Biochemist: The target is a PqqD family protein from unclassified Candidatus Latescibacteria: MLRKKIRISREQMLGSRPVRNQVLEWKRKDNKVLIVFRRKQSKSIGFLSKIFHIPEKKVVELDSLGARVWQMCDGQHTVEKMIEALVAENKLEYKEAEVALVQFLKTLAQKRMIAFQVPTQRPRKFESAEDK

The starting nanobody, numbered sequentially along its chain, is: EVQLVESGGGLVQPGGSLRLSCAASGSILRTFPTAWYRQAPGKGRELVAGITPGGSTVYADSVKGRFTISRDNAKNTLYLQMNSLRPEDTAVYYCAFEDGDPNGDPLILYWGQGTLVTVSS

Structural biologist: Every structure and binding effect here is computed, not measured.

Biochemist: What does Asp99Met do in the binder's CDR3?

Structural biologist: It is predicted to diminish binding. Methionine rests against the target's Ile6 but gives up aspartate's hydrogen bond to that residue's backbone, probably a poor trade. The starting design remains the parent.

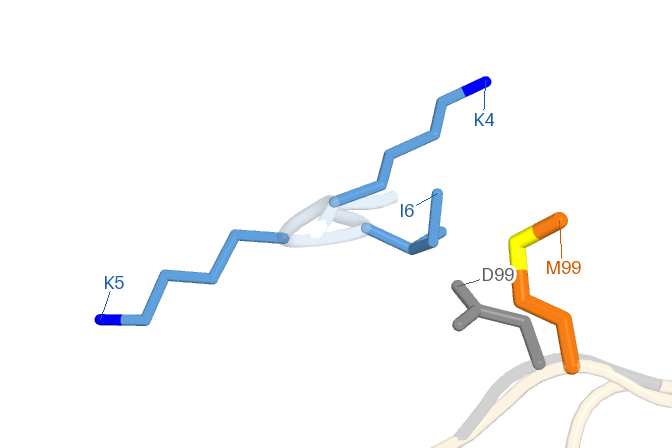
Asp99Met, with the old side chain gray, the new one orange, and target Lys4, Lys5 and Ile6 blue. Dashes in these pictures mark polar contacts in a single prediction; only those that persist from model to model count as bonds in the text.

Biochemist: And Leu109Ala, further along CDR3?

Structural biologist: Predicted binding is reduced. Alanine keeps the backbone hydrogen bonds to the target strand at Phe116 and Val118 and touches Gln117, but binder Leu107 loses contact with target Phe47. The larger leucine may help seat its neighbours.

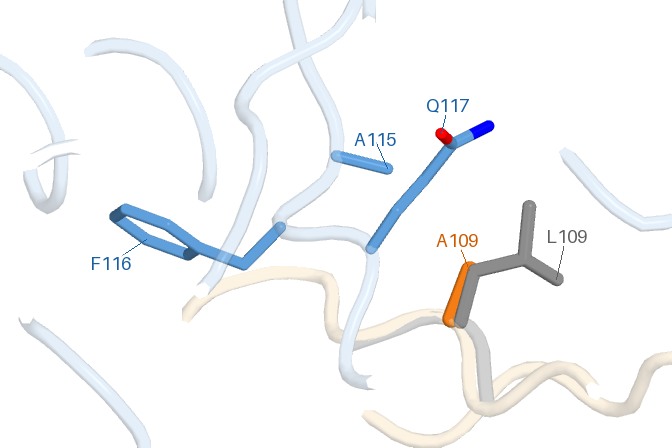
Leu109Ala beside target Ala115, Phe116 and Gln117.

Biochemist: How does Asp99Tyr fare?

Structural biologist: It is predicted to boost binding, and this candidate becomes the parent. Tyrosine preserves the hydrogen bond to the backbone of target Ile6 while lying against Lys5 and Ile6. Offering both a polar bond and a broad contact surface probably sets it apart from aspartate and methionine.

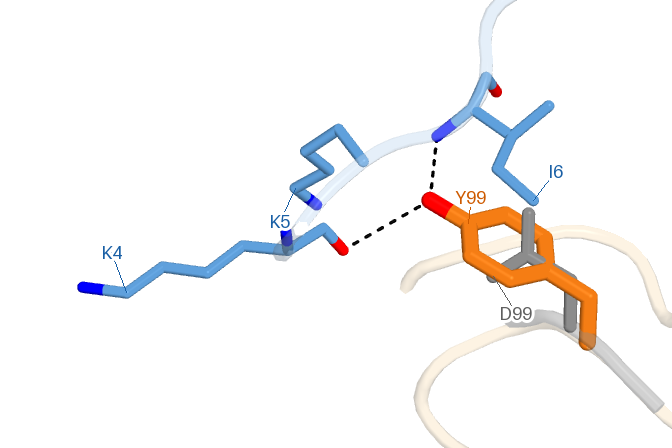
Asp99Tyr beside target Lys4, Lys5 and Ile6.

Biochemist: What about Phe32Asn+Pro102Glu+Asn103Glu, spanning CDR1 and CDR3?

Structural biologist: Predicted binding is improved, so all three mutations join the parent. Binder position 32 loses its contact with target Leu2, but positions 102 and 103, previously marginal, now engage. Glu102 makes a backbone hydrogen bond to target Arg112 as binder Asp101 loses its own, and Glu103 meets target Phe52. Extra acidity may suit this basic site, though no single mutation can take the credit.

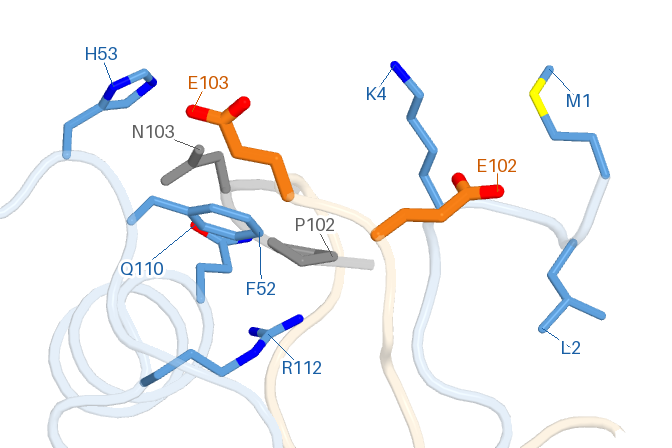
Pro102Glu+Asn103Glu, with target residues including Phe52, His53 and Arg112.

Biochemist: What happens with Gly104Gln, next door in CDR3?

Structural biologist: This mutation is predicted to boost binding and is carried forward. Glutamine makes the same backbone hydrogen bond to target Gln110 as glycine, so the contacts don't explain the gain. Replacing glycine might make the loop less floppy.

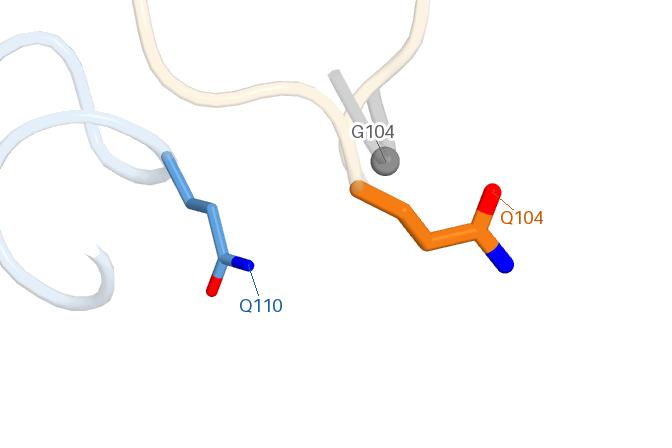
Gly104Gln beside target Gln110.

Biochemist: And Tyr59Trp+Ile108Leu+Leu109Thr?

Structural biologist: Predicted binding is reduced, so the parent stays. Position 59 in CDR2 only grazes target Ile45 either way. In CDR3, Leu108 adds target Phe116 to its contacts with Ile8 and Val118, while Thr109 keeps the backbone pairing but loses target Gln117. Binder Trp111 also loses its backbone bond with target Val118, suggesting a poorer fit along the strand.

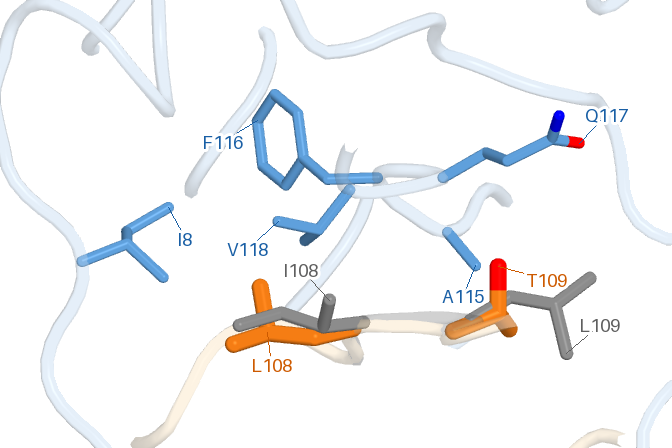
Ile108Leu+Leu109Thr near target Ile8, Phe116, Gln117 and Val118.

Biochemist: What does Leu107His do in CDR3?

Structural biologist: It is predicted to diminish binding sharply. The parent's leucine nestles among target Phe47, Ser49, Arg112 and Ala115, with its backbone bonded to Ala109 and Phe116. This candidate cannot be placed reliably, so its contacts are unknown, but a polar ring plausibly suits that niche badly.

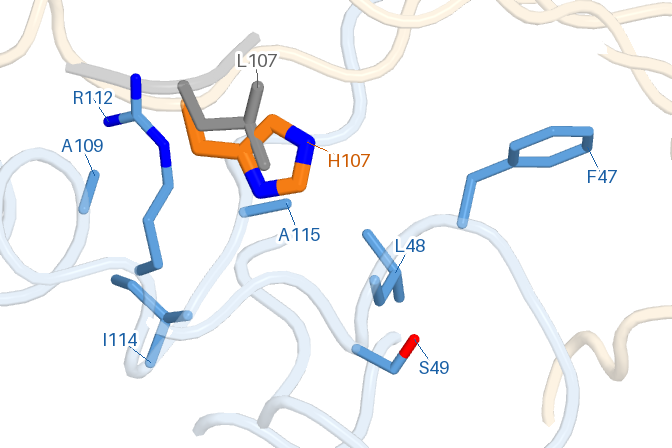
Leu107His near target Phe47, Ser49, Arg112 and Ala115.

Biochemist: How about Thr34Pro in CDR1?

Structural biologist: Predicted binding is reduced. Both residues merely brush target Leu48, so any effect is probably indirect, perhaps through proline's constraint on the backbone. Binder Leu107 loses contact with target Ser49, and binder Trp111 loses its hydrogen bond to target Gln117.

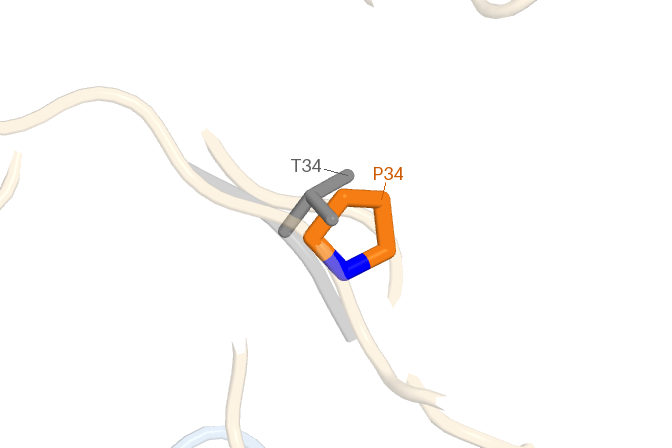
Thr34Pro, with no target residue near enough to draw.

Biochemist: And Leu107Pro?

Structural biologist: Predicted binding is greatly reduced, and no dependable arrangement of the complex emerges. Proline lacks the amide hydrogen used in backbone pairing, and it probably cannot reach target Phe47 and Ala115 as leucine does.

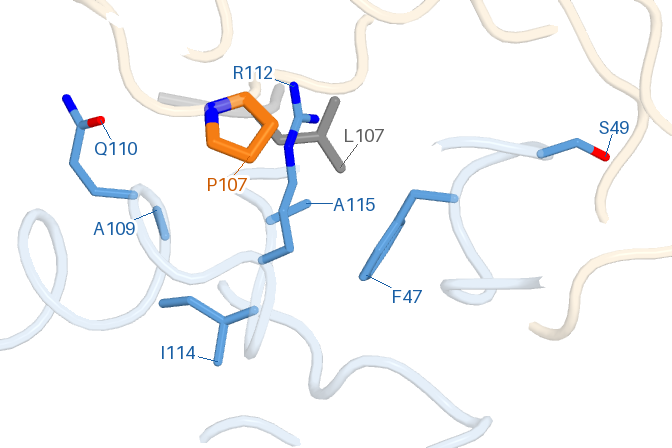
Leu107Pro near target Phe47, Ala109, Arg112 and Ala115.

Biochemist: What comes of Val58Asp+Tyr99Trp+Gln104Asn?

Structural biologist: Together they are predicted to diminish binding substantially. Asp58 in CDR2 makes fuller contact with target Ile45, and Asn104 keeps the backbone bond to target Gln110. Trp99 still touches target Ile6 but loses the hydrogen bond and the Lys5 contact. Salt bridges from binder Asp101 and Asp105 to target Arg3 and Lys5 also disappear. Position 99 is a plausible cause, though it isn't isolated here.

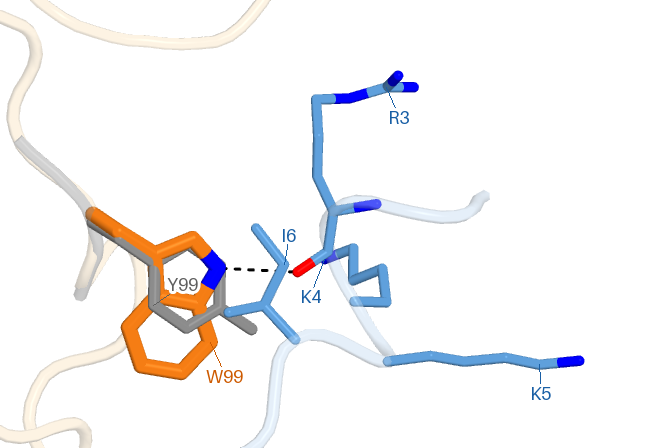
Tyr99Trp beside target Arg3, Lys4, Lys5 and Ile6.

Biochemist: What about Ile51Pro+Tyr99Phe+Leu107Phe?

Structural biologist: Predicted binding is much reduced, with no trustworthy placement to inspect. Ile51 in CDR2 hardly meets target Leu48, but proline could distort the binder there. Phe99 lacks tyrosine's hydroxyl, and Phe107 may be too bulky for leucine's niche. Any of these could contribute.

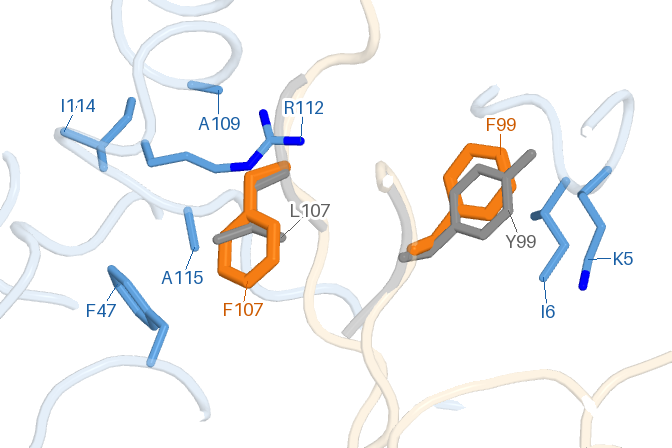
Tyr99Phe+Leu107Phe near target Lys5, Ile6, Phe47 and Arg112.

Biochemist: How does Ala35Gly+Phe97Ile+Gly100Arg compare with the parent?

Structural biologist: It is predicted to diminish binding markedly. Position 35 in CDR1 loses a faint touch on target Leu48, and position 97 in CDR3 loses target Ile6. Arg100 bonds to the backbone of target Gln110, but brings a positive charge against target Arg112, where glycine makes a backbone hydrogen bond. Binder Glu102 and Glu103 lose their contacts too, so repulsion may be unsettling the loop.

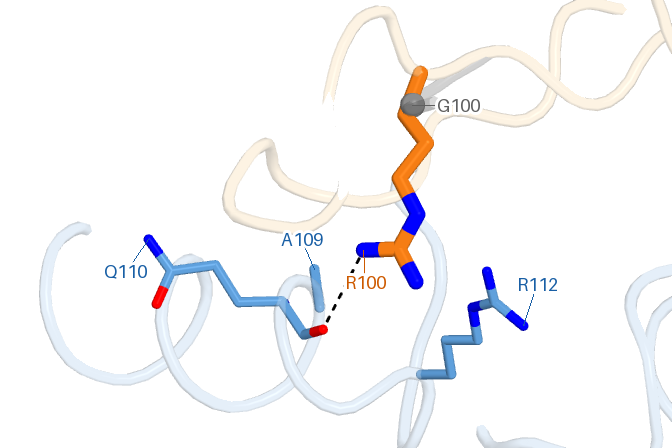
Gly100Arg beside target Ala109, Gln110 and Arg112.

Biochemist: And Thr34Ala+Tyr99Phe+Tyr110Trp?

Structural biologist: Predicted binding is strongly reduced. Binder position 34 stays peripheral, and Trp110 in CDR3 adds target Ile8 to its contacts with Ile6, Val118 and Thr120. Phe99, however, loses the hydrogen bond to target Ile6 and the contact with Lys5, whose salt bridge to binder Asp105 also goes. That fits a role for the hydroxyl without proving it.

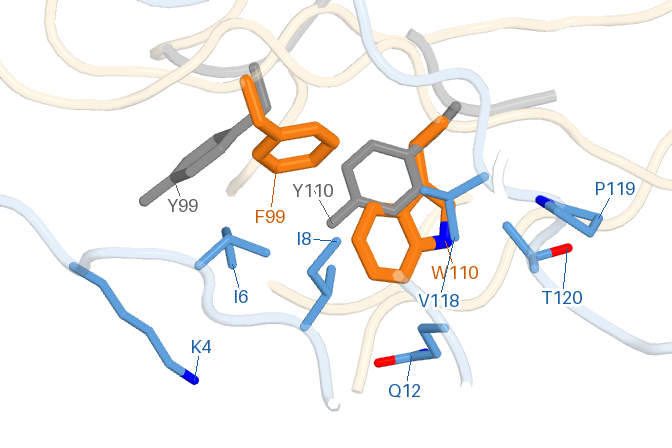
Tyr99Phe+Tyr110Trp near target Ile6, Ile8, Val118 and Thr120.

Biochemist: What does Glu102Tyr+Asp105Gly+Tyr110Asn do, all within CDR3?

Structural biologist: It is predicted to diminish binding severely, leaving the binder's position uncertain. The mutations remove acidic residues near target Arg112, including the partner of target Lys5, along with the ring covering target Ile6 and Val118. Lost charge pairing and lost hydrophobic contact may both matter.

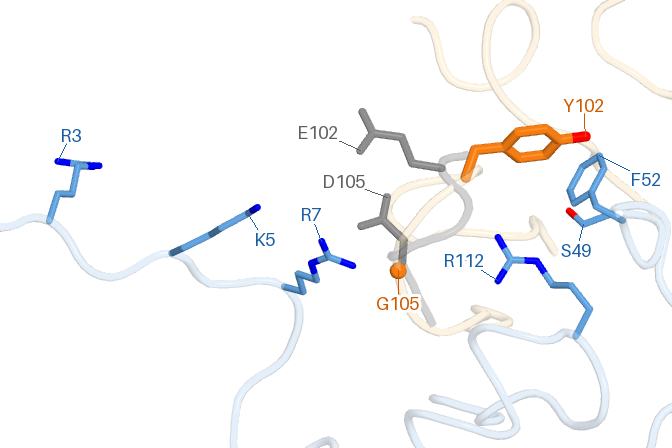
Glu102Tyr+Asp105Gly near target Arg3, Lys5, Phe52 and Arg112.

Biochemist: How about Leu107Gln?

Structural biologist: Predicted binding is greatly reduced. Glutamine retains the backbone bonds to target Ala109 and Phe116 and still touches Arg112 and Ala115, but loses Phe47 and Ser49. The binder shifts, and its Glu98 lets go of the backbone of target Leu48 and Ser49. Backbone pairing alone seems insufficient, and with histidine and proline also faring badly, leucine's nonpolar shape looks important.

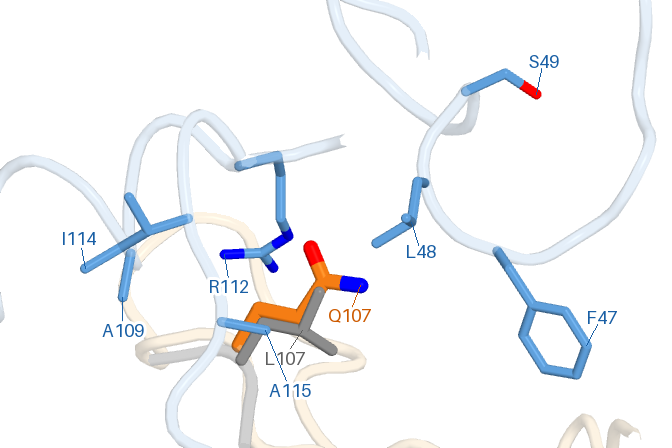
Leu107Gln near target Phe47, Ser49, Arg112 and Ala115.

Biochemist: What happens with Tyr99Val?

Structural biologist: It is predicted to diminish binding steeply. Valine touches target Ile6 but neither bonds to its backbone nor reaches Lys5, and binder Asp105 loses its salt bridge to that lysine. As with methionine, hydrophobic contact alone appears inadequate here.

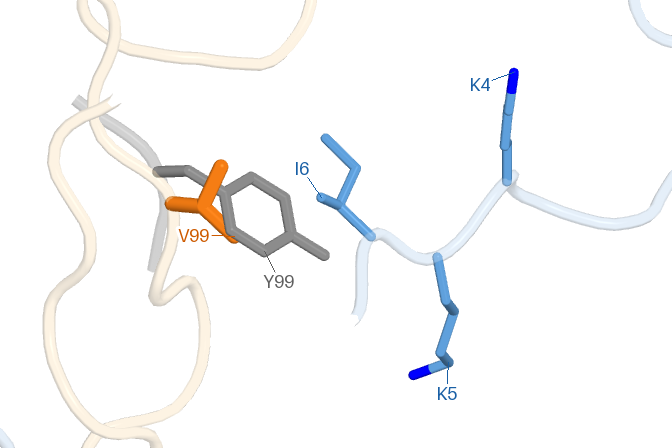
Tyr99Val beside target Lys4, Lys5 and Ile6.

Biochemist: And Ile108Ser?

Structural biologist: Predicted binding is sharply reduced. Isoleucine sits against target Ile8 and Val118, whereas serine only skims Ile8 and Phe116. Binder Pro106 and Leu107 also lose contact with target Ala109 and Ser49, respectively. A small polar side chain probably leaves this hydrophobic patch poorly covered.

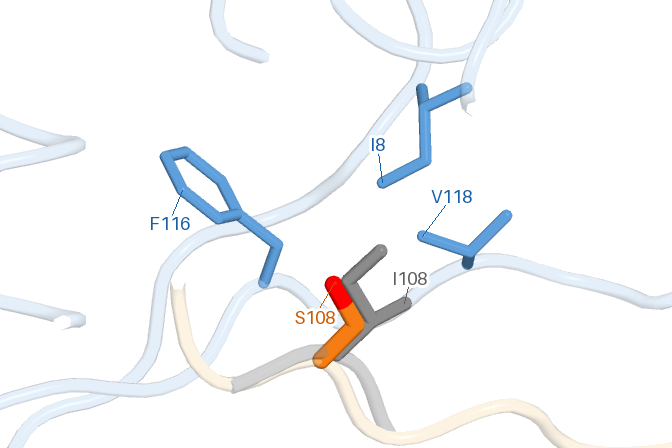
Ile108Ser beside target Ile8, Phe116 and Val118.

Biochemist: What about Glu98Ser+Glu102Ile+Glu103Tyr in CDR3?

Structural biologist: This candidate is predicted to diminish binding greatly, and its placement is unreliable. In the parent, Glu98 hydrogen-bonds to target Leu48 and Ser49, Glu102 through its backbone to target Arg112, and Glu103 to target His53. Removing these glutamates probably costs both polar bonds and charge complementarity, though their shares can't be separated.

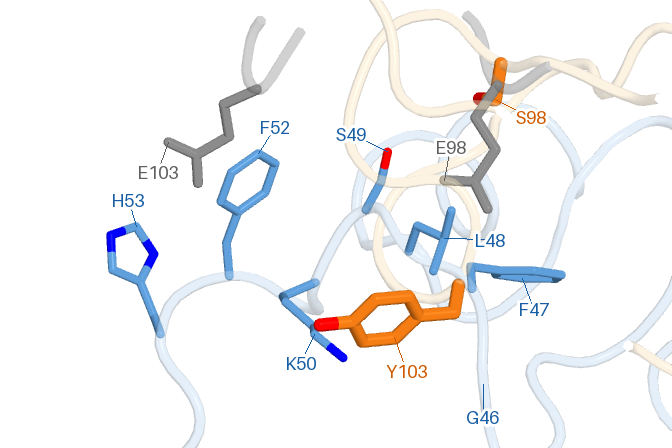
Glu98Ser+Glu103Tyr, overlaid on the parent's pose, near target Leu48, Ser49, Phe52 and His53.

Biochemist: Which candidate is best overall?

Structural biologist: The one carrying Phe32Asn+Asp99Tyr+Pro102Glu+Asn103Glu+Gly104Gln. Its predicted binding is greatly improved over the start, and its interface is modelled with confidence.

Its sequence is: EVQLVESGGGLVQPGGSLRLSCAASGSILRTNPTAWYRQAPGKGRELVAGITPGGSTVYADSVKGRFTISRDNAKNTLYLQMNSLRPEDTAVYYCAFEYGDEEQDPLILYWGQGTLVTVSS

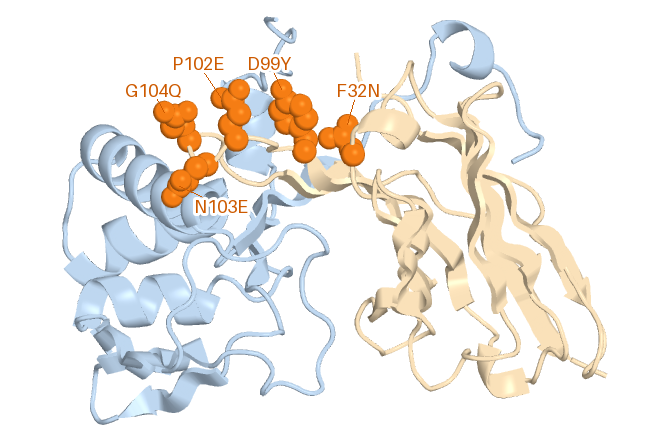
The whole final complex, with the target pale blue, the binder pale orange and the side chains that differ from the start as orange spheres.

Biochemist: So what does this target want from a binder?

Structural biologist: The predictions favor an interface carried mainly by CDR3, with the backbone of binder residues 107, 109 and framework Trp111 paired along target Phe116 to Thr120. That stretch does best with nonpolar side chains: leucine at 107, a sizeable hydrophobic residue such as isoleucine at 108, and leucine over alanine at 109. At binder position 99 they favor tyrosine, which both covers target Lys5 and Ile6 and bonds to the Ile6 backbone. At 104, glutamine is preferred to glycine.

They also favor an acidic loop facing this basic site, with binder Glu98, Asp101, Glu102, Glu103 and Asp105, and aromatic rings at 97 and 110, although that evidence comes from contacts and combined mutations. They argue against replacing Leu107, making 108 small and polar, giving up the hydrogen bond at 99 or putting proline at 34, and, more tentatively, against positive charge beside target Arg112.